Interviewer: The target is the DUF2147 domain-containing protein from Acuticoccus sediminis.

Target sequence: MFKTLRATLLTAAVVVETGLSLVGPACAQSSGPDAALGIWETANGDIRFEMFADDDRYAGRIIYGALMVEPDGTFKRDVKNPDPALRGRSLEGIVFLTGLTWDPEDQRLEDGSLYLAPRGETASARVTVEGETMELRAYRGTPMLGRTLEFRRVGR

Starting binder: MDFEFEFDFDEDEFSEETFERLLRQLERLLREVKRRSENGEDDEDDEQLIRYLESSLRRVRGGENNEESAKELKSALQGAIFQYLLP

Predicted complex (target, then binder):
Amino acid sequence: MFKTLRATLLTAAVVVETGLSLVGPACAQSSGPDAALGIWETANGDIRFEMFADDDRYAGRIIYGALMVEPDGTFKRDVKNPDPALRGRSLEGIVFLTGLTWDPEDQRLEDGSLYLAPRGETASARVTVEGETMELRAYRGTPMLGRTLEFRRVGR
Amino acid sequence: MDFEFEFDFDEDEFSEETFERLLRQLERLLREVKRRSENGEDDEDDEQLIRYLESSLRRVRGGENNEESAKELKSALQGAIFQYLLP
């Protein structure tokens, strides 16, 4: 019984959140960098974030991270941050991805900066969107030595 | 840690073999994080990662060996490696 409850939970969540897709996604799916705008989530739902326009660039802020919260659901503090003055701040809503710049030749967002709060470290980032899928690639030095994390669009 | 994934996480290529491979990779990652925690600096983030990976294993072992479980397993591996194990 409980091992099949996943479908039931997905149905309830889909009903609430799919109402938003009828209003926003078609407009947000224009070609170019605006395809990255909106809310993105890993397949298991353990990382959710929002991409937004920041002047002539693009940025991302955390909505939820399973490794960013205490067991009671409250967000952890930014205790690994290299700047001691920031170590007391909550991880809730931090802007972890900044400075993404559109490259029309490669059709992706390039030269971003990614802050990885669990380690207190920064990496370079690029973002590629294909339809409803996003690839966020983090790297130091060459992009060929990086890691990629896949997201699905879950909101505008 | 030098944990590497040698396969693309292509959702269109589900098989029982793919699921079992991902499960073994998650179990290997959990063993490595535990070993690092025991041998290295005591780090509260390692303990949370261990709990997260153990919880992910419980969910997958309690479910069916199907495409949805494989996607969840892949997502857990990708997220953990991305957040804690960037080179």

Designer: Every structure here, and every verdict on whether binding rises, falls or holds, is computed rather than measured.

Interviewer: The first step is E11H, in a binder loop. Does it reduce predicted binding?

Designer: No, predicted binding holds. E11 forms a salt bridge with the target's R152 but also sits near the like charge of its E150. Histidine makes no lasting contact, so losing an attraction and a repulsion together may even out. The starting design remains the incumbent.

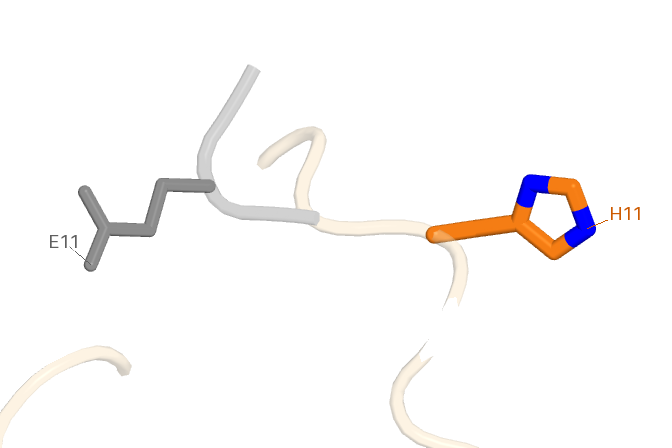
The binder's E11H, with no target residue near enough to draw; close-ups show old side chains in gray, new ones in orange and target residues in blue. These views use one predicted model apiece and draw its polar contacts as dashes; the text follows the consensus of the predictions, so the two can differ.

Interviewer: Does Y52F, in the binder's second helix, reduce how well it holds the target?

Designer: Yes, the predicted hold is greatly reduced, and the incumbent stays. Y52 hydrogen-bonds to the target's N44 and D46 and rests against its D46, A66 and L67. With phenylalanine, the binder cannot be placed reliably. Only the hydroxyl is removed, which suggests that its bonds to this polar loop help position the binder.

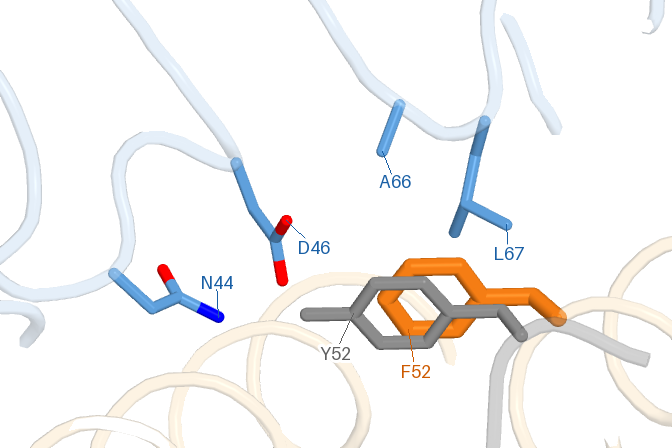
Y52F beside the target's N44, D46, A66 and L67.

Interviewer: Characterise the outcome of S69D, K71H and L86E together.

Designer: Impaired predicted binding, so none is kept. In the binder's third helix, position 69 has no lasting contact either way, and 71 loses a faint touch on the target's A43. In the tail, L86 lies against the target's L116, A138 and R147, while glutamate keeps only R147, adding a salt bridge. Charge may be a poor substitute for that nonpolar contact, but the binder also docks differently, and no replacement can be singled out.

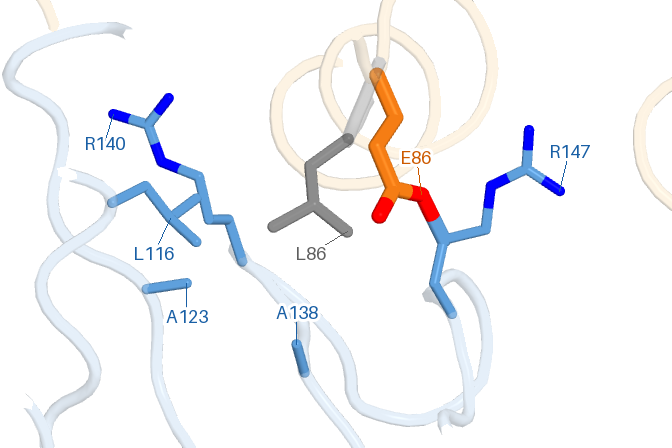
L86E with the target's L116, A123, A138, R140 and R147.

Interviewer: Do A76L, F82I and Q83A, all in the third helix, push affinity up or down?

Designer: Far down, by prediction, with no dependable placement of the binder. Beforehand, A76 grazes the target's N44, Q83 leans on its I47, and F82 nestles among its L114, L116, L136, A138, R147 and L149. A smaller, branched isoleucine might fill that largely hydrophobic pocket poorly, though the other replacements could matter too. All are dropped.

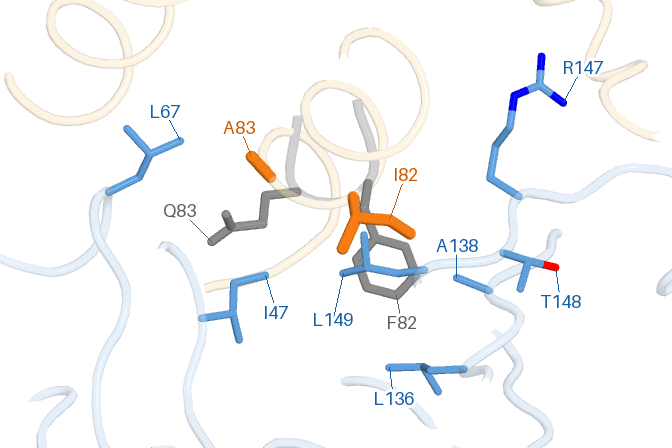
F82I and Q83A with the target's I47, L67, L136, A138, R147, T148 and L149.

Interviewer: Does F82M alone reduce binding?

Designer: Yes, it is predicted to, and phenylalanine stays. Methionine keeps the target's L149 but otherwise turns to its I47, F96 and F151. The binder's Q78 gains contacts with the target's L149 and E150, while the binder's D45 loses its salt bridge to the target's K80. I infer that hydrophobicity alone is insufficient, and that a broad, rigid ring fits better.

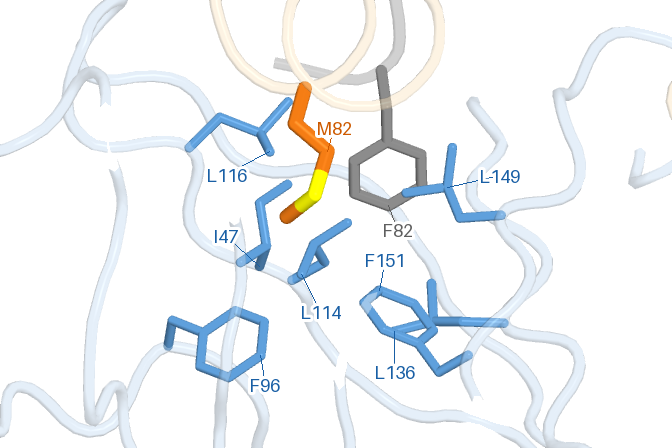
F82M among the target's I47, F96, L114, L116, L136, L149 and F151.

Interviewer: Do E4L, D45P and Y52F together loosen the hold?

Designer: Yes, the modelled hold is much weaker, and no trustworthy arrangement emerges. The binder's E4 has no regular contact to lose. Proline removes the charge D45 offers the target's K80 and may disturb the second helix. But Y52F does similar damage alone, so this says little about the other two. The incumbent stands.

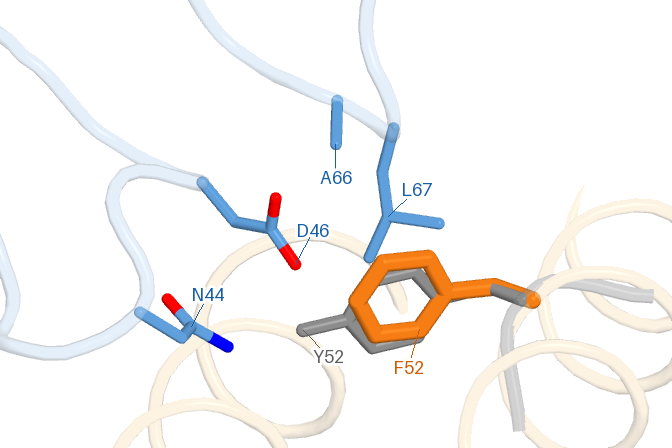
Y52F, overlaid on the earlier design's placement, with the target's N44, D46, A66 and L67.

Interviewer: Characterise the outcome of F7Q, in the loop near the binder's start.

Designer: Improved predicted binding, making this the new incumbent. F7 has no stable contact with the target. Glutamine brushes the target's R147 and T148, and the binder's F82 now also meets T148. A polar side chain may suit the edge of the interface, but such light contacts do not fully explain the gain.

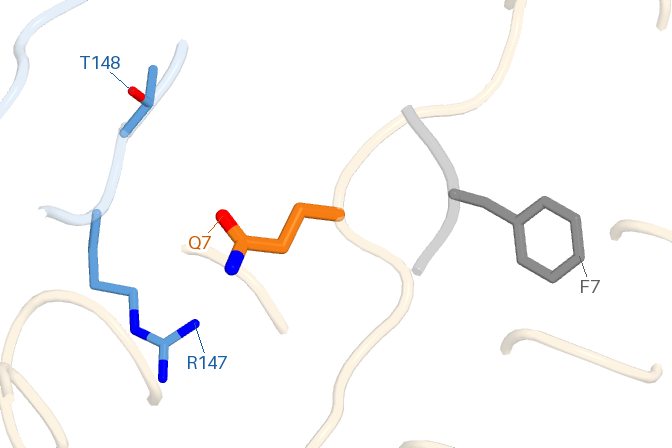
F7Q near the target's R147 and T148.

Interviewer: I'd welcome your opinion on whether Q48R, in the second helix, pushes affinity up or down.

Designer: Down, in the prediction, so it is set aside. Q48 sits against the target's L67 and K76. Arginine keeps both contacts and adds a salt bridge to the target's E70, but brings positive charge close to K76. That repulsion, or the extra length, may outweigh the bridge.

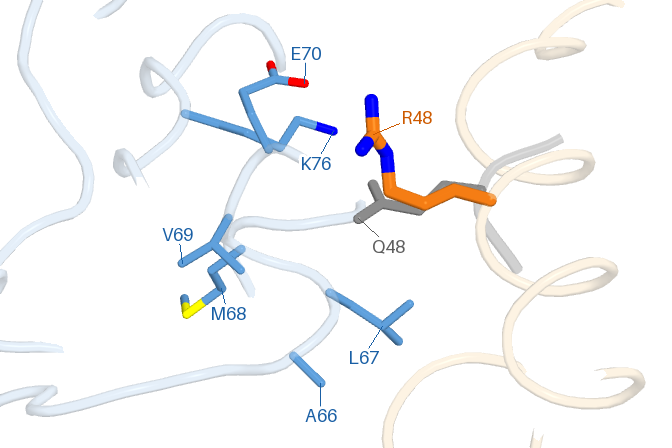
Q48R with the target's A66, L67, M68, V69, E70 and K76.

Interviewer: Does combining Q48R with Y52A and I81V reduce binding?

Designer: Yes, predicted binding falls sharply, and nothing carries forward. Arginine is left with only its unfavorable approach to the target's K76. Alanine loses all of Y52's hydrogen bonds and ring contacts, while valine, like I81, touches the target's R147. The binder's Q78 gains a bond to the target's E150 backbone, and the binder's E72 leaves the target's N44. Earlier steps make positions 48 and 52 the likely causes.

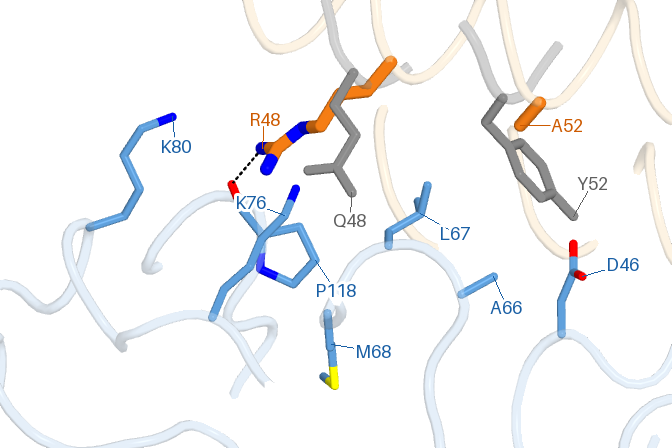
Q48R and Y52A with the target's D46, A66, L67, M68, K76, K80 and P118.

Interviewer: Do D45V, Y52F and Y84R reduce the binder's hold?

Designer: Yes, the computed hold is reduced, and the incumbent remains. Valine trades D45's salt bridge to the target's K80 for contact with its P118 and R119. F52 touches the target's D46 and A66 without hydrogen bonds. Y84 rests on the target's L67, P118 and R119, whereas arginine only skims R119.

The binder shifts: its D46 pairs with the target's R119 and its Q78 reaches E150, but its D43 leaves the target's K80 and its L86 leaves A138 and R147. So F52 can be accommodated in this combination, though the contacts don't say why.

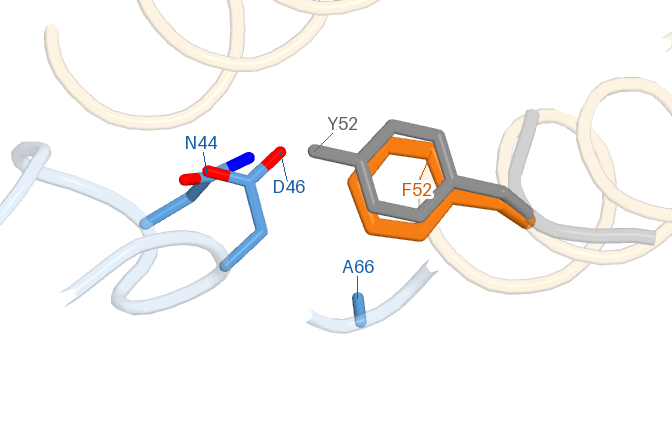
Y52F near the target's N44, D46 and A66.

Interviewer: Characterise the outcome of Q48W.

Designer: Impaired binding is predicted, so glutamine stays. Tryptophan keeps contact with the target's K76 but gives up L67 for E70 and P71. Since it is uncharged, repulsion cannot explain every loss here. Both larger side chains may simply fit this loop less well.

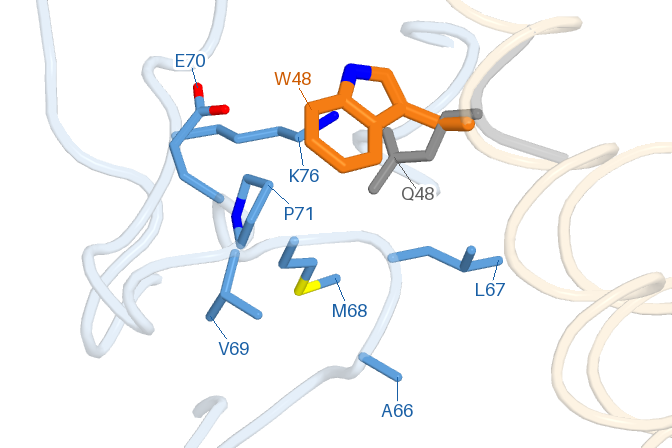
Q48W with the target's A66, L67, M68, V69, E70, P71 and K76.

Interviewer: Does S75A, in the third helix, push affinity up or down?

Designer: Up, as modelled, and it joins F7Q in the incumbent. Serine hydrogen-bonds to the backbone of the target's A43 and N44, and to the N44 side chain. Alanine loses those bonds but still sits against both residues. The contacts alone don't explain the gain. Perhaps alanine steadies the helix, or the bonds never repay the cost of taking a hydroxyl out of water.

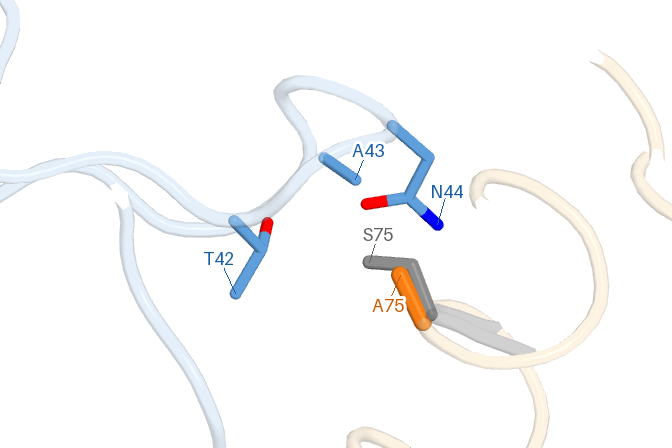
S75A against the target's T42, A43 and N44.

Interviewer: On this incumbent, does Q48R reduce binding?

Designer: Yes, the prediction is for weaker binding, and it is dropped. Here Q48 touches the target's L67 and K76 and hydrogen-bonds to the L67 backbone. Arginine loses L67 altogether and remains against the like-charged K76.

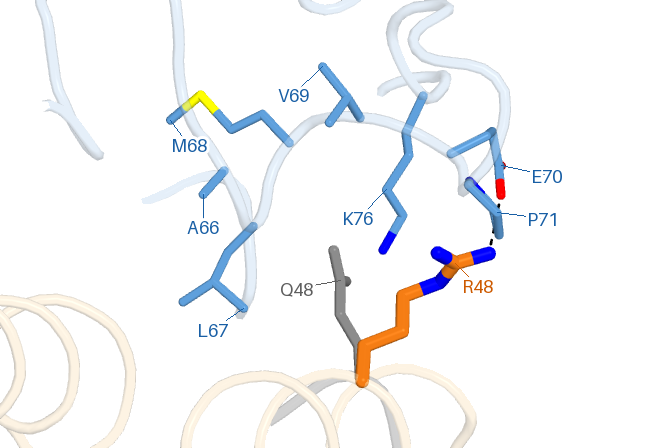
Q48R beside the target's A66, L67, M68, V69, E70, P71 and K76.

Interviewer: Does Q83L weaken the hold?

Designer: No, the predicted hold is essentially unaffected, and the incumbent stays. Q83 lightly touches the target's I47, L67, L116, P118 and R119, while leucine settles on L67. The binder's Q78 gains contact with the target's E150, but its Q48 loses the target's K76 and the L67 backbone bond. These changes may cancel.

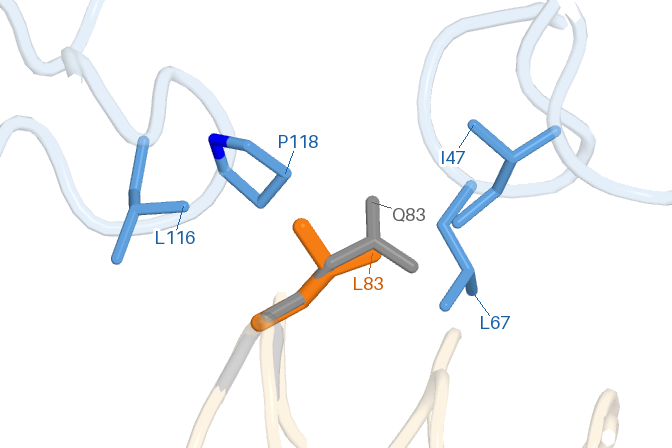
Q83L with the target's I47, L67, L116 and P118.

Interviewer: Characterise the outcome of E6R, G79I and L85G together.

Designer: Improved computed binding, and all three enter the incumbent. Position 6 has no persistent contact before or after, and 85 loses a slight touch on the target's R147. G79, in the third helix, hardly reaches the target's L149, whereas isoleucine presses against its T42, D46 and I47. The binder's Q78 gains contacts with the target's L149 and E150, its F82 loses L136, and its Q48 loses K76 and the L67 backbone bond. Filling the space beside glycine is a plausible explanation, but no step isolates it.

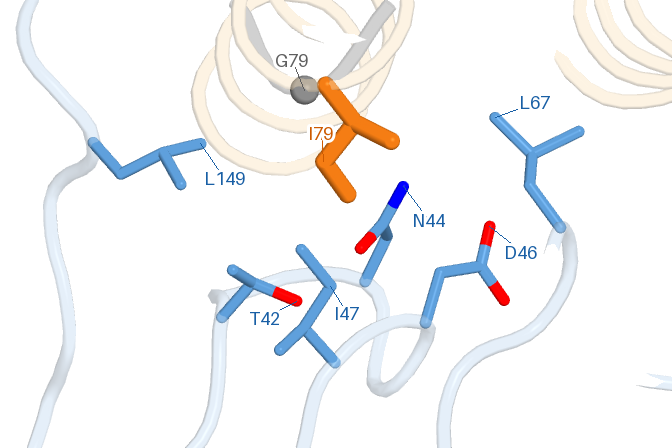
G79I with the target's T42, N44, D46, I47, L67 and L149.

Interviewer: Does I81V alone push affinity up or down?

Designer: Neither direction, the prediction suggests, so isoleucine stays. Both side chains lie against the target's R147, and the extra carbon seems to add little. That also makes I81V an unlikely cause of the earlier loss alongside Q48R and Y52A.

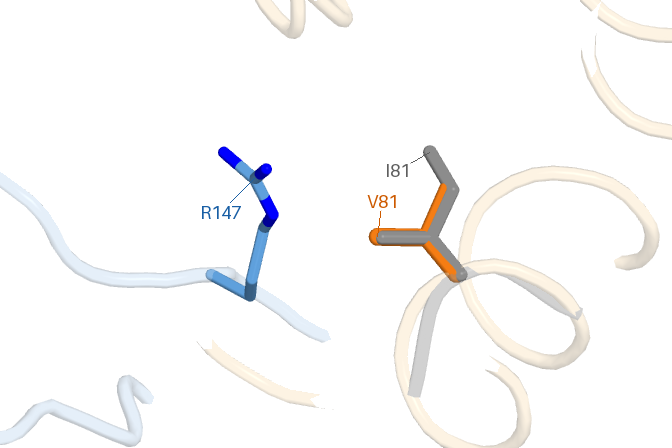
I81V against the target's R147.

Interviewer: With E6R, G79I and L85G in place, does Q48R reduce binding?

Designer: Yes, it reduces predicted binding, and the incumbent is retained. In this comparison, Q48 touches the target's L67 and hydrogen-bonds to its K76 and the backbone of A66 and V69. Arginine keeps L67 and the V69 bond and forms a salt bridge with E70, but loses the A66 and K76 bonds and puts like charges together. Glutamine's contacts vary between models, yet its modest, neutral side chain is consistently preferred.

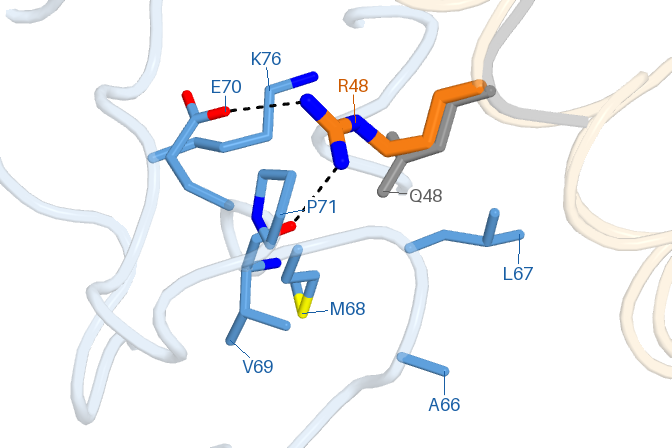
Q48R among the target's A66, L67, M68, V69, E70, P71 and K76.

Interviewer: Which design comes out best overall?

Designer: The one carrying E6R, F7Q, S75A, G79I and L85G. Its interface is modelled with confidence, and it is predicted to bind far better than the start.

Final binder: MDFEFRQDFDEDEFSEETFERLLRQLERLLREVKRRSENGEDDEDDEQLIRYLESSLRRVRGGENNEESAKELKAALQIAIFQYGLP

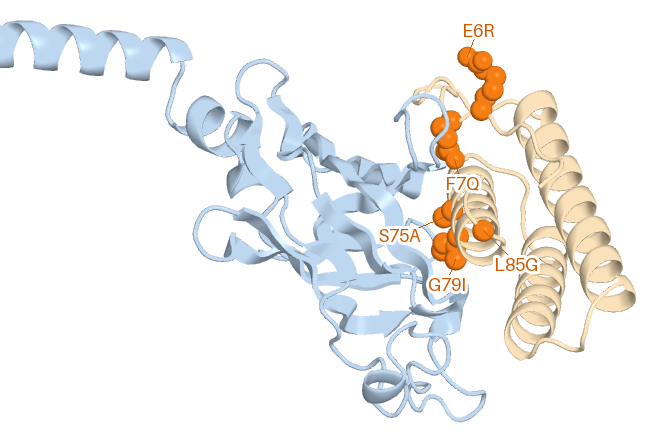
The whole final complex, with the target pale blue, the binder pale orange and side chains that differ from the start as orange spheres.

Interviewer: What does this target want from a binder?

Designer: The predictions favor phenylalanine at binder position 82, against the target's L116, A138, R147, T148 and L149, with L86 covering the same patch. On the second helix, they favor Y52, whose hydroxyl reaches the target's N44 and D46, and neutral Q48 beside its L67 and K76. The binder's acidic D43 and D45 complement the target's K80, though neither is tested alone.

They also favor small, nonpolar alanine at 75 and polar glutamine at 7. Isoleucine at 79 fits against the target's T42, D46 and I47, but is supported only together with E6R and L85G. Positions 11, 81 and 83 tolerate the single replacements tried.

The predictions argue against removing the hydroxyl at 52, replacing the ring at 82, or putting arginine or tryptophan at 48. A new salt bridge is no guarantee of a gain, particularly when it brings a like charge close or costs nonpolar contact.